User: The target is a transcription antitermination regulator from Mycobacterium, possibly just one domain of it.

Target sequence: MHHHHHHPHPRPGDHRSRREIDQAIGALMGIRRCSAEDALQEIAQAVHTTGIGIGGVSRALLDTVAGPAEPGAGPAHAHWATVLALPAREAPP

Starting nanobody, numbered sequentially along the chain: QVQLVESGGALVQPGGSLRLSCAASGFTVRSAVGRWYRQAPGKEREWVAGMLPGSGRTSYEDSVKGRFTISRDDARNTVYLQMNSLKPEDTAVYYCNVIDYDEYWGQGTQVTVSS

The predicted pose of the binder on its target:
């Protein structure tokens, strides 16, 4: 008797992460005054640089846009704190 | 067309309270990062408080923690800043800021805390 049963590896967070990714794209477009394609490229580069998945990078971006990260917040937050000029880099419109 | 309309700035005595409002049209505040900044005379504009889209998780500059509260009313499409235990050093023009696919600023509202 052989056993062919295999438990599929789940991919947790995919559905929630999609919404956060969209929100992160929007936030980055607003800060950078760039296209959605450019924003997604920058988020993808952050994934490559940090080794953190796109959901985690996107959440960290949103946190960083909302305000300065707390000390010890983690590598994704540190990445965004370094590459973003926060707060309020530009004068009001 | 997007508009942010701020209100609520006033002259108040130390220890007093004010609530600032930032009414938005042309986009949904629930889907945006909401922020408040302030600028005192002769100083750089500084971040005061922020709120994430959706969940509404908040963060605050150290000097206002426990005194100020950023909030959102999704039905009214409005962001608020409740300011309690006001001090003379809170005197500033307060700016509402929202970021969705673009970044928008209000015109500012003057808060003056003086005896």
């Amino acid at each position: 008797m052989h056993h062919h049963h295999h438990h599929p590896h789940p991919r947790p967070g995919d559905h929630r992460s999609r919404r956060e990714i969209d929100q992160a794209i929007g936030a980055l477009m607003g800060i950078r005054r760039c296209s959605a394609e450019d924003a997604l490229q920058e988020i993808a580069q952050a994934v490559h640089t940090t080794g953190i998945g796109i959901g985690g990078v996107s959440r960290a971006l949103l946190d960083t846009v909302a305000g300065p990260a707390e000390p010890g917040a983690g590598p994704a937050h540190a990445h965004w704190a370094t590459v973003l000029a926060l707060p309020a880099r530009e004068a009001p419109p | 067309q997007v508009q942010l309309v701020e209100s609520g700035g006033a002259l108040v005595q130390p220890g007093g309270s004010l609530r600032l409002s930032c009414a938005a049209s042309g986009f949904t505040v629930r889907s945006a990062v909401g922020r408040w900044y302030r600028q005192a005379p002769g100083k750089e504009r500084e971040w005061v408080a922020g709120m994430l889209p959706g969940s509404g998780r908040t963060s605050y500059e150290d000097s206002v923690k426990g005194r100020f509260t950023i909030s959102r009313d999704d039905a009214r499409n409005t962001v608020y800043l409740q300011m309690n235990s006001l001090k003379p050093e809170d005197t500033a023009v307060y700016y509402c800021n929202v970021i969705d696919y673009d970044e928008y600023w209000g015109q500012g509202t003057q808060v003056t805390v003086s005896s």

Expert: All the structures and binding effects discussed here are computed predictions, and none has been measured.

User: Would S59T+Y101W help or hurt the interaction with the target?

Expert: Hurt badly, according to the prediction. The binder's S59, in CDR2, only grazes the target's A66 and G67, while Y101, in CDR3, rests against G26 and M29. The candidate has no reliable bound pose. Tryptophan may be too bulky here, but the two mutations can't be judged separately. The starting sequence remains the working design.

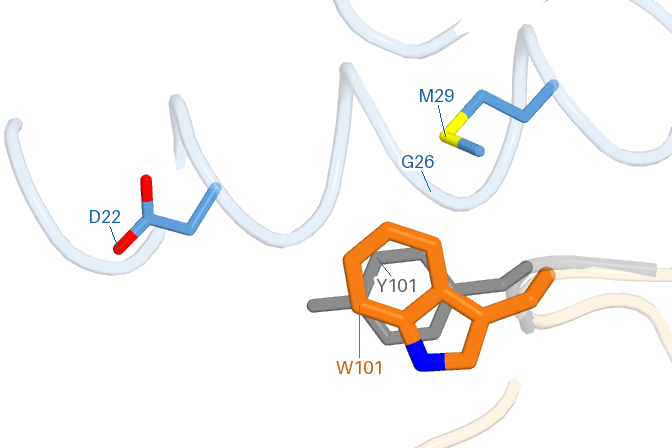
Y101W beside target D22, G26 and M29, with the old side chain gray, the new one orange and the target's residues blue. Dashes in these pictures mark polar contacts in a single prediction; the description keeps to bonds found in a majority of the models.

User: Is Y101Q something I'd regret ordering, binding-wise?

Expert: No, predicted binding improves. Glutamine keeps the contact with the target's M29 and trades the tyrosine's packing on G26 for backbone-to-backbone hydrogen bonds with G26 and G30. Glycines leave a helix's main chain accessible, so the gain plausibly comes from how the loop settles against it. This becomes the working design.

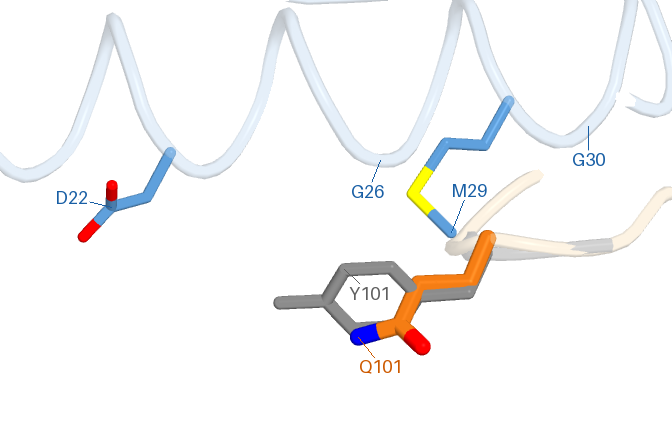
Y101Q with target D22, G26, M29 and G30.

User: True or false: R35N+D100E would cost the binder some of its binding to the target.

Expert: True, the predicted loss is large. R35, in CDR1, hydrogen-bonds to the backbone of target V65 and lies against A66, whereas D100, in CDR3, just brushes G26. No dependable pose emerges for the pair. Asparagine is probably too short to replace arginine, though D100E could contribute. Neither is kept.

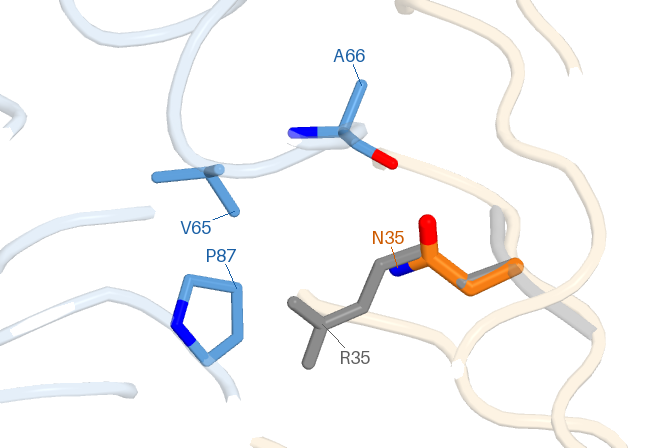
R35N near target V65, A66 and P87, with the candidate laid onto the earlier design's pose.

User: Would S31N+L52A+Q101Y+E103L help or hurt?

Expert: Help a great deal, in the prediction. In CDR1, N31 hydrogen-bonds to the target's Q23, which serine hardly reached. In CDR2, the smaller A52 still packs on L62. The restored Y101 keeps the backbone bond to G26, loses the one to G30, and lies against G26 and M29. L103, in CDR3, skims G30 as glutamate did, and now I31 too.

Elsewhere, the binder's I99 gains contact with target I31 and its R57 packs on D63, while its R45 leaves A91. The new hydrogen bond and a less polar CDR3 may both help, but no single mutation can take the credit. All four enter the working design.

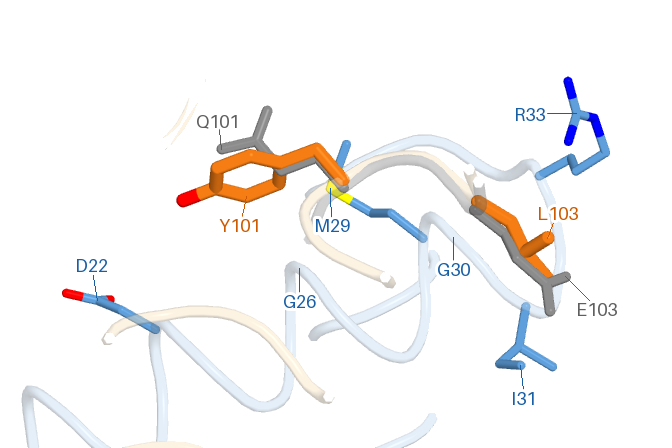
Q101Y and E103L with target D22, G26, M29, G30, I31 and R33.

User: Would I regret ordering R57Y+I99W?

Expert: Probably; predicted binding gets much worse. R57, in CDR2, forms salt bridges with the target's E20 and D63, despite lying near the positive R59. Tyrosine hydrogen-bonds to D63 and packs on L62 and A66, but has no charge. In CDR3, I99 fits against A27, G30 and I31; tryptophan keeps only I31 and reaches L84 and L86.

The pose shifts. New contacts appear, including a salt bridge from binder D100 to target R33, but the binder's V33 and R35 come off A66, and A52 comes off L62. Lost charge and added bulk could both be responsible. The working design stands.

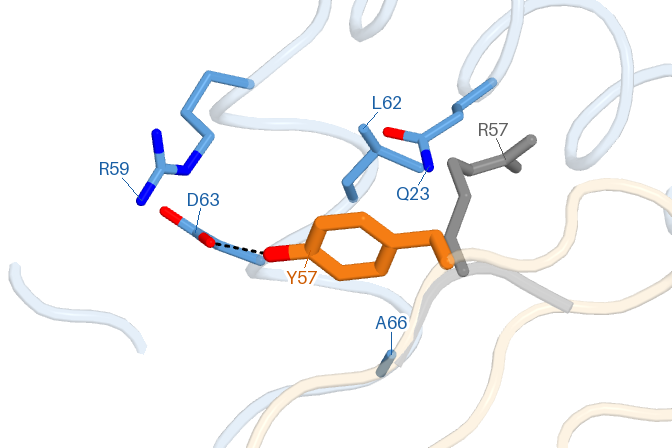
R57Y with target Q23, R59, L62, D63 and A66, with the old binder laid onto the new pose.

User: True or false: R35Y would cost the binder some binding.

Expert: True, and the computed drop is steep. Arginine's hydrogen bond to the target's V65 backbone and its packing on A66 give way to an uncertain pose. V65 lies near the end of a helix, where free carbonyls welcome a positive hydrogen-bond donor, and a rigid, neutral ring is probably a poor substitute. As a lone mutation, this shows that the prediction depends on R35, which stays.

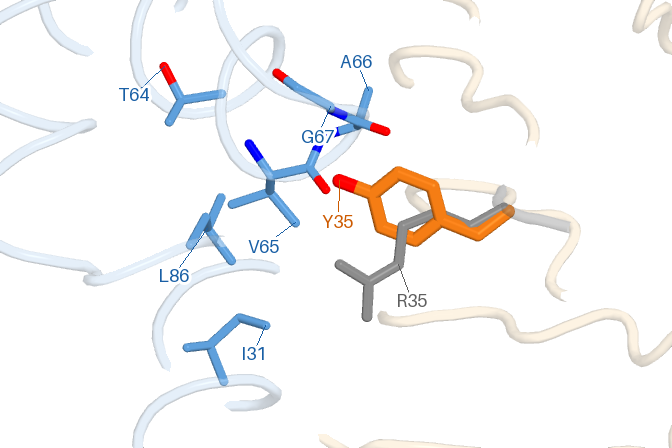
R35Y among target I31, T64, V65, A66, G67 and L86, with the candidate laid onto the earlier design's pose.

User: Does D100S+D102N help or hurt the interaction?

Expert: It is predicted to help. S100 grazes the target's G26 just as aspartate did, and N102 gives up a salt bridge with target R33 for a faint touch on G30. The contacts don't explain the gain. Removing two negative charges from CDR3 might suit a target surface with several acidic residues, but that is conjecture. Both mutations join the working design.

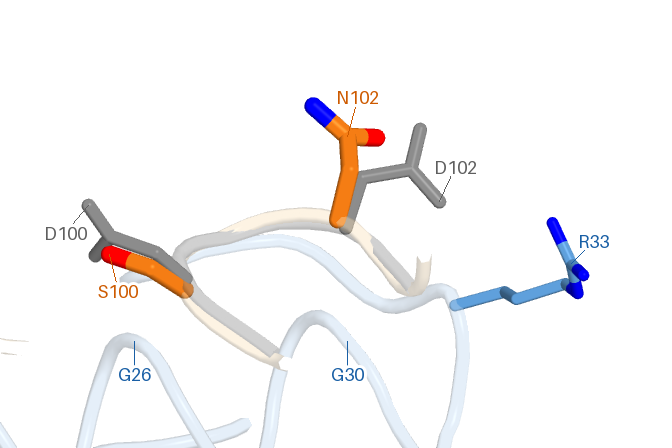
D100S and D102N with target G26, G30 and R33.

User: Is M51S an order I'd regret?

Expert: Not really; predicted binding is about unchanged. Methionine and serine at this CDR2 position both make only glancing contact with the target's A66, so the side chain seems to matter little to the interface. A hydrogen bond appears from the backbone of binder P53 to target R59, without evident benefit. The working design keeps M51.

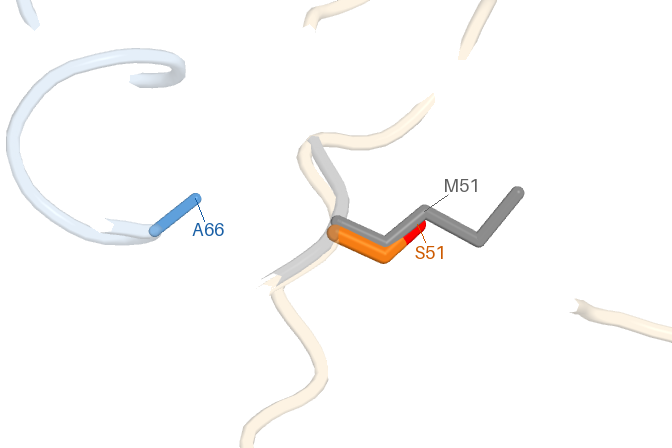
M51S beside target A66.

User: True or false: R35W+R57Y would weaken binding.

Expert: True, a severe loss is predicted. In the working design, R35 has a salt bridge to the target's E90 as well as its V65 and A66 contacts, and R57 pairs with and packs on D63. With aromatic rings at both positions, the binder can't be placed reliably. Removing two charge pairs is a likely cause, though their shares are unknown. Both arginines stay.

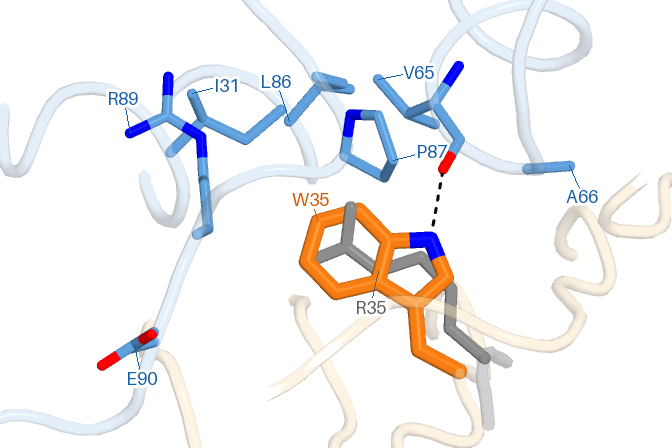
R35W among target I31, V65, A66, L86, P87, R89 and E90.

User: Would N31D+P53Y+Y101F+N102H help or hurt?

Expert: Hurt considerably, by the prediction. D31 swaps asparagine's hydrogen bond and packing with the target's Q23 for a salt bridge to R19. In CDR2, P53 sits against Q23 and L62, whereas tyrosine scarcely reaches Q23. F101 still packs on G26 and M29, with its backbone bond moving from G26 to G30, and H102 stays as peripheral as asparagine.

The binder's S55 gains a hydrogen bond to D63, but its I99 loses target G30 and I31. The new polar contacts seemingly can't make up for the lost packing, though no one mutation is singled out. None is carried forward.

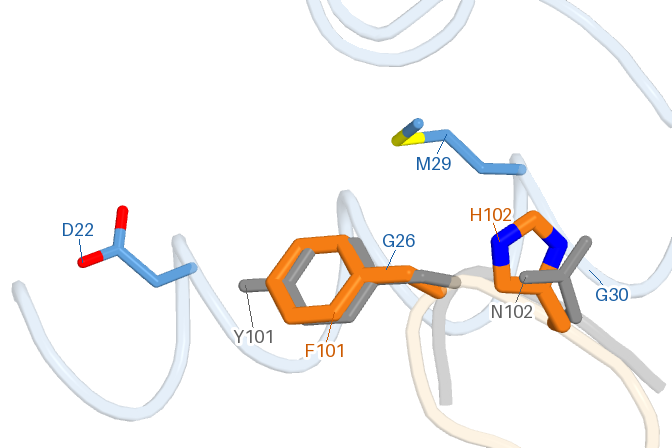
Y101F and N102H with target D22, G26, M29 and G30.

User: Would I regret ordering Y101H?

Expert: Not really; binding is predicted to stay much the same. Histidine reproduces both the tyrosine's backbone bond with target G26 and its packing on G26 and M29. A smaller flat ring apparently covers this patch well enough, which suggests the tyrosine hydroxyl is dispensable. With no clear gain, Y101 stays.

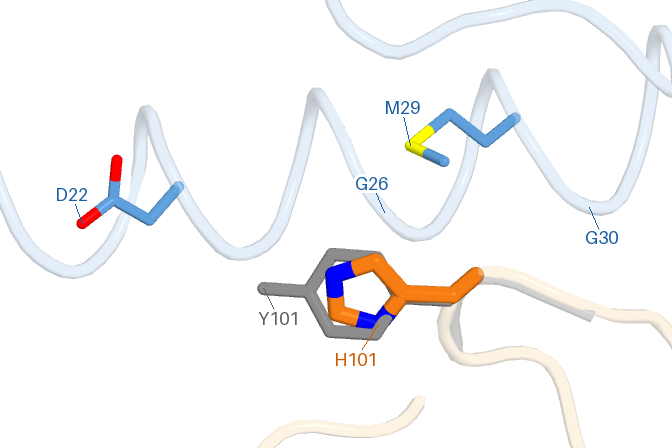
Y101H with target D22, G26, M29 and G30.

User: True or false: Y101T would cost some binding.

Expert: True, predicted binding falls. Threonine still meets the target's M29 but loses both the packing and the backbone bond with G26. The binder's N31 also stops packing on Q23, and I99 on G30. A short, branched side chain may seat the loop less well than the longer tyrosine, histidine or glutamine. The working design is unchanged.

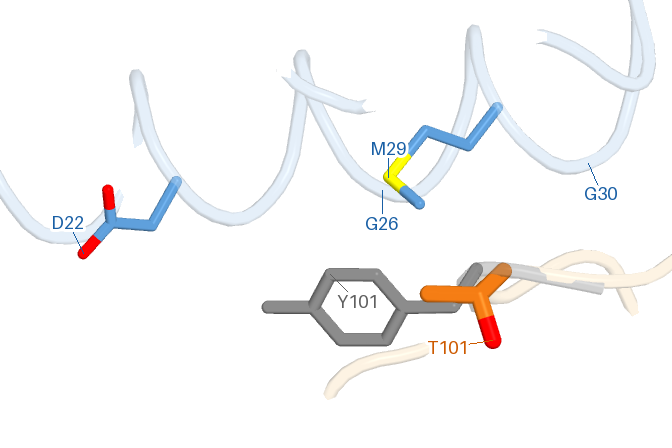
Y101T with target D22, G26, M29 and G30.

User: Would I99N help or hurt the interaction?

Expert: Hurt, and the predicted effect is large. Isoleucine covers a nonpolar patch made by the target's A27, G30 and I31, and with asparagine there is no trustworthy pose. The two are similar in size, so polarity is the likely problem: an amide would have to shed water with few partners to replace it. I99 is retained.

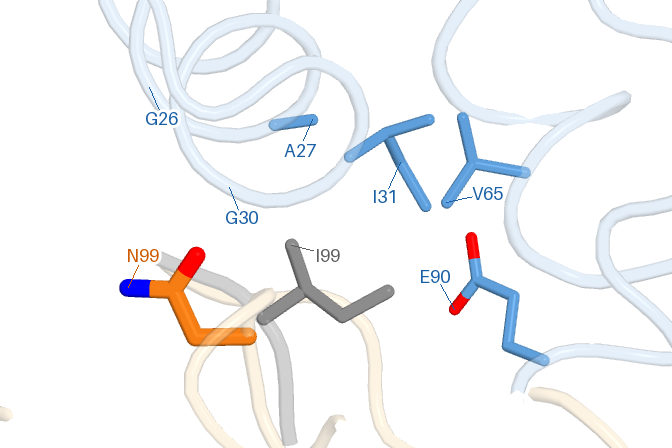
I99N among target G26, A27, G30, I31, V65 and E90, with the candidate laid onto the earlier design's pose.

User: Is G50F+R57K+I99T+Y101N something I'd regret ordering?

Expert: Probably; expected binding is far worse. G50, in CDR2, lies at the edge of the target's A66, where phenylalanine may not fit. Lysine keeps the charge that R57 offers D63 but changes its geometry. Threonine makes the residue facing A27, G30 and I31 more polar, and asparagine removes the ring over G26 and M29. The candidate has no settled pose, so the damage can't be apportioned, and it is set aside.

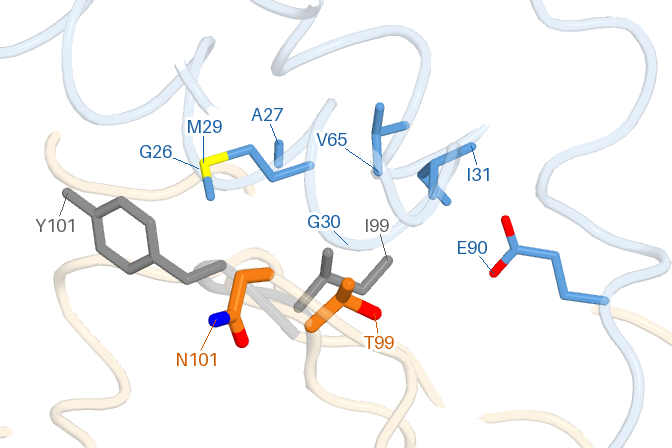
I99T and Y101N with target G26, A27, M29, G30, I31, V65 and E90, with the candidate laid onto the earlier design's pose.

User: True or false: R35H+S100R+Y101G+L103F would cost the binder some of its binding.

Expert: True, much of it in the prediction. Histidine lacks the reach and dependable charge that R35 brings to the target's V65 and E90, and glycine strips away the side chain covering G26 and M29. S100, which skims G26, and L103, which now packs on G30, both grow larger. No convincing pose results. The loss fits the other R35 replacements, but any of the four could contribute. The working design stands.

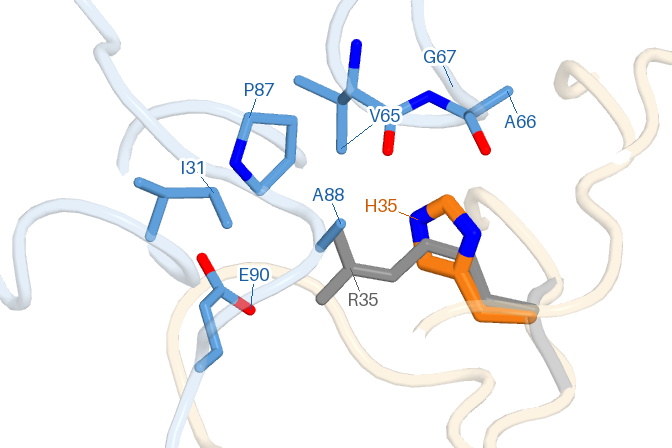
R35H among target I31, V65, A66, G67, P87, A88 and E90, with the candidate laid onto the earlier design's pose.

User: Would N31T+S59E+S100E+Y101L help or hurt?

Expert: Hurt heavily, as modelled. The candidate removes the amide that bonds to the target's Q23 and the ring lying on G26 and M29. It also puts glutamates where serines lightly touch A66, G67 and G26. Its pose is too uncertain to read new contacts from. Added negative charge near target D22 and D63 might be unfavorable, but that isn't tested separately. Nothing is kept.

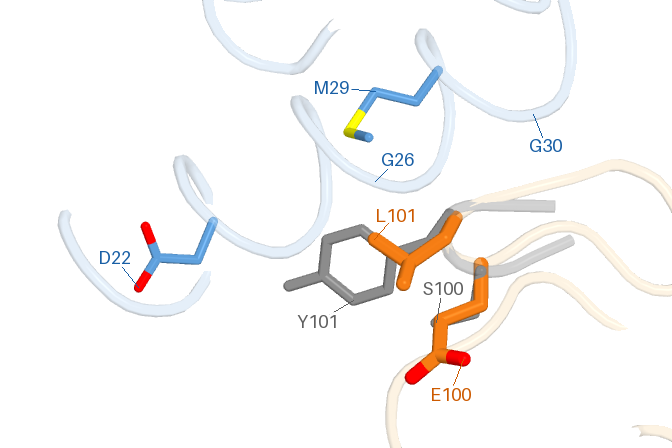
Y101L and S100E with target D22, G26, M29 and G30, with the candidate laid onto the earlier design's pose.

User: Would I regret ordering R57Y by itself?

Expert: Probably; predicted binding gets much worse. Tyrosine replaces the salt bridge to the target's D63 with hydrogen bonds to its side chain and backbone, and packs on L62 and A66. The pose shifts: the binder's W47 bonds to the G67 backbone, P53 meets A27 and Y101 meets R33, but N31 loses Q23 and A52 loses L62. Arginine's charge pair appears to hold an orientation that the new contacts can't make up for. R57 stays.

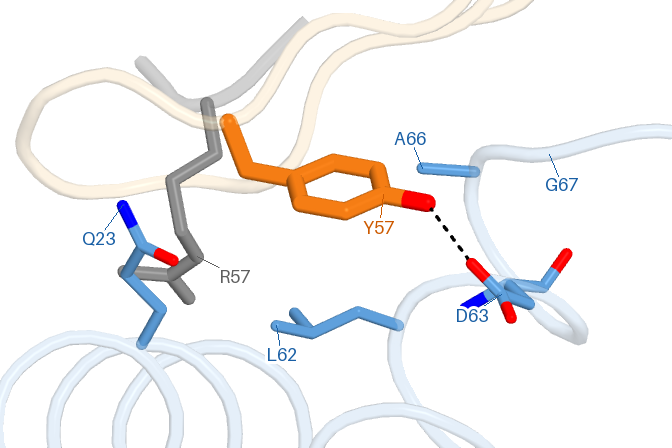
R57Y with target Q23, L62, D63, A66 and G67, with the old binder laid onto the new pose.

User: Which design comes out best overall?

Expert: The one carrying S31N+L52A+D100S+D102N+E103L, with position 101 back at its original tyrosine. It is predicted to bind far better than the starting nanobody, with a confidently modelled interface.

Final sequence: QVQLVESGGALVQPGGSLRLSCAASGFTVRNAVGRWYRQAPGKEREWVAGMAPGSGRTSYEDSVKGRFTISRDDARNTVYLQMNSLKPEDTAVYYCNVISYNLYWGQGTQVTVSS

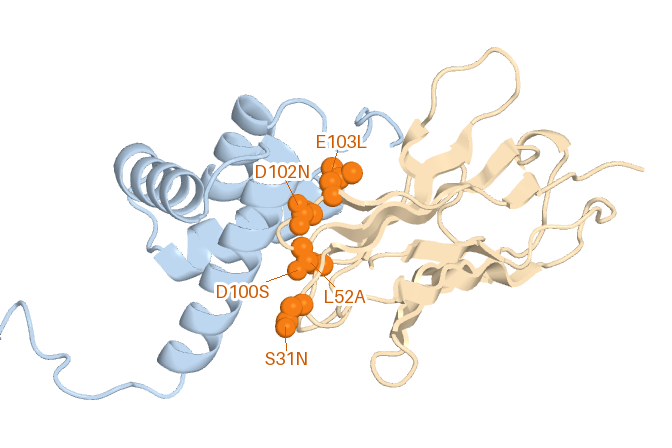
The whole final complex, with the target pale blue, the binder pale orange and the side chains that differ from the start as orange spheres.

User: So what does this target want from a binder?

Expert: The predictions favor two arginines and a nonpolar anchor. The binder's R35 engages target V65, A66 and E90, its R57 pairs with D63, and its I99 covers A27, G30 and I31. A single mutation at each causes a large predicted loss.

Position 101 is more tolerant, favoring residues that pack on M29 while the backbone bonds to G26. Tyrosine and histidine do about equally well, and glutamine suits the starting background. N31 against Q23, a small A52 against L62, L103 against G30 and neutral residues at 100 and 102 are favored too, though only as groups.

Around these, the binder's P53 packs on Q23 and L62, and V33 on V65 and A66. Framework W47 holds A66 to P68, while Y37, R45 and W105 meet the target's tail between P87 and P92. Their individual contributions are untested.

The predictions argue against aromatic replacements for either arginine, a polar residue at 99, threonine at 101, and new contacts that come at the price of shifting the pose.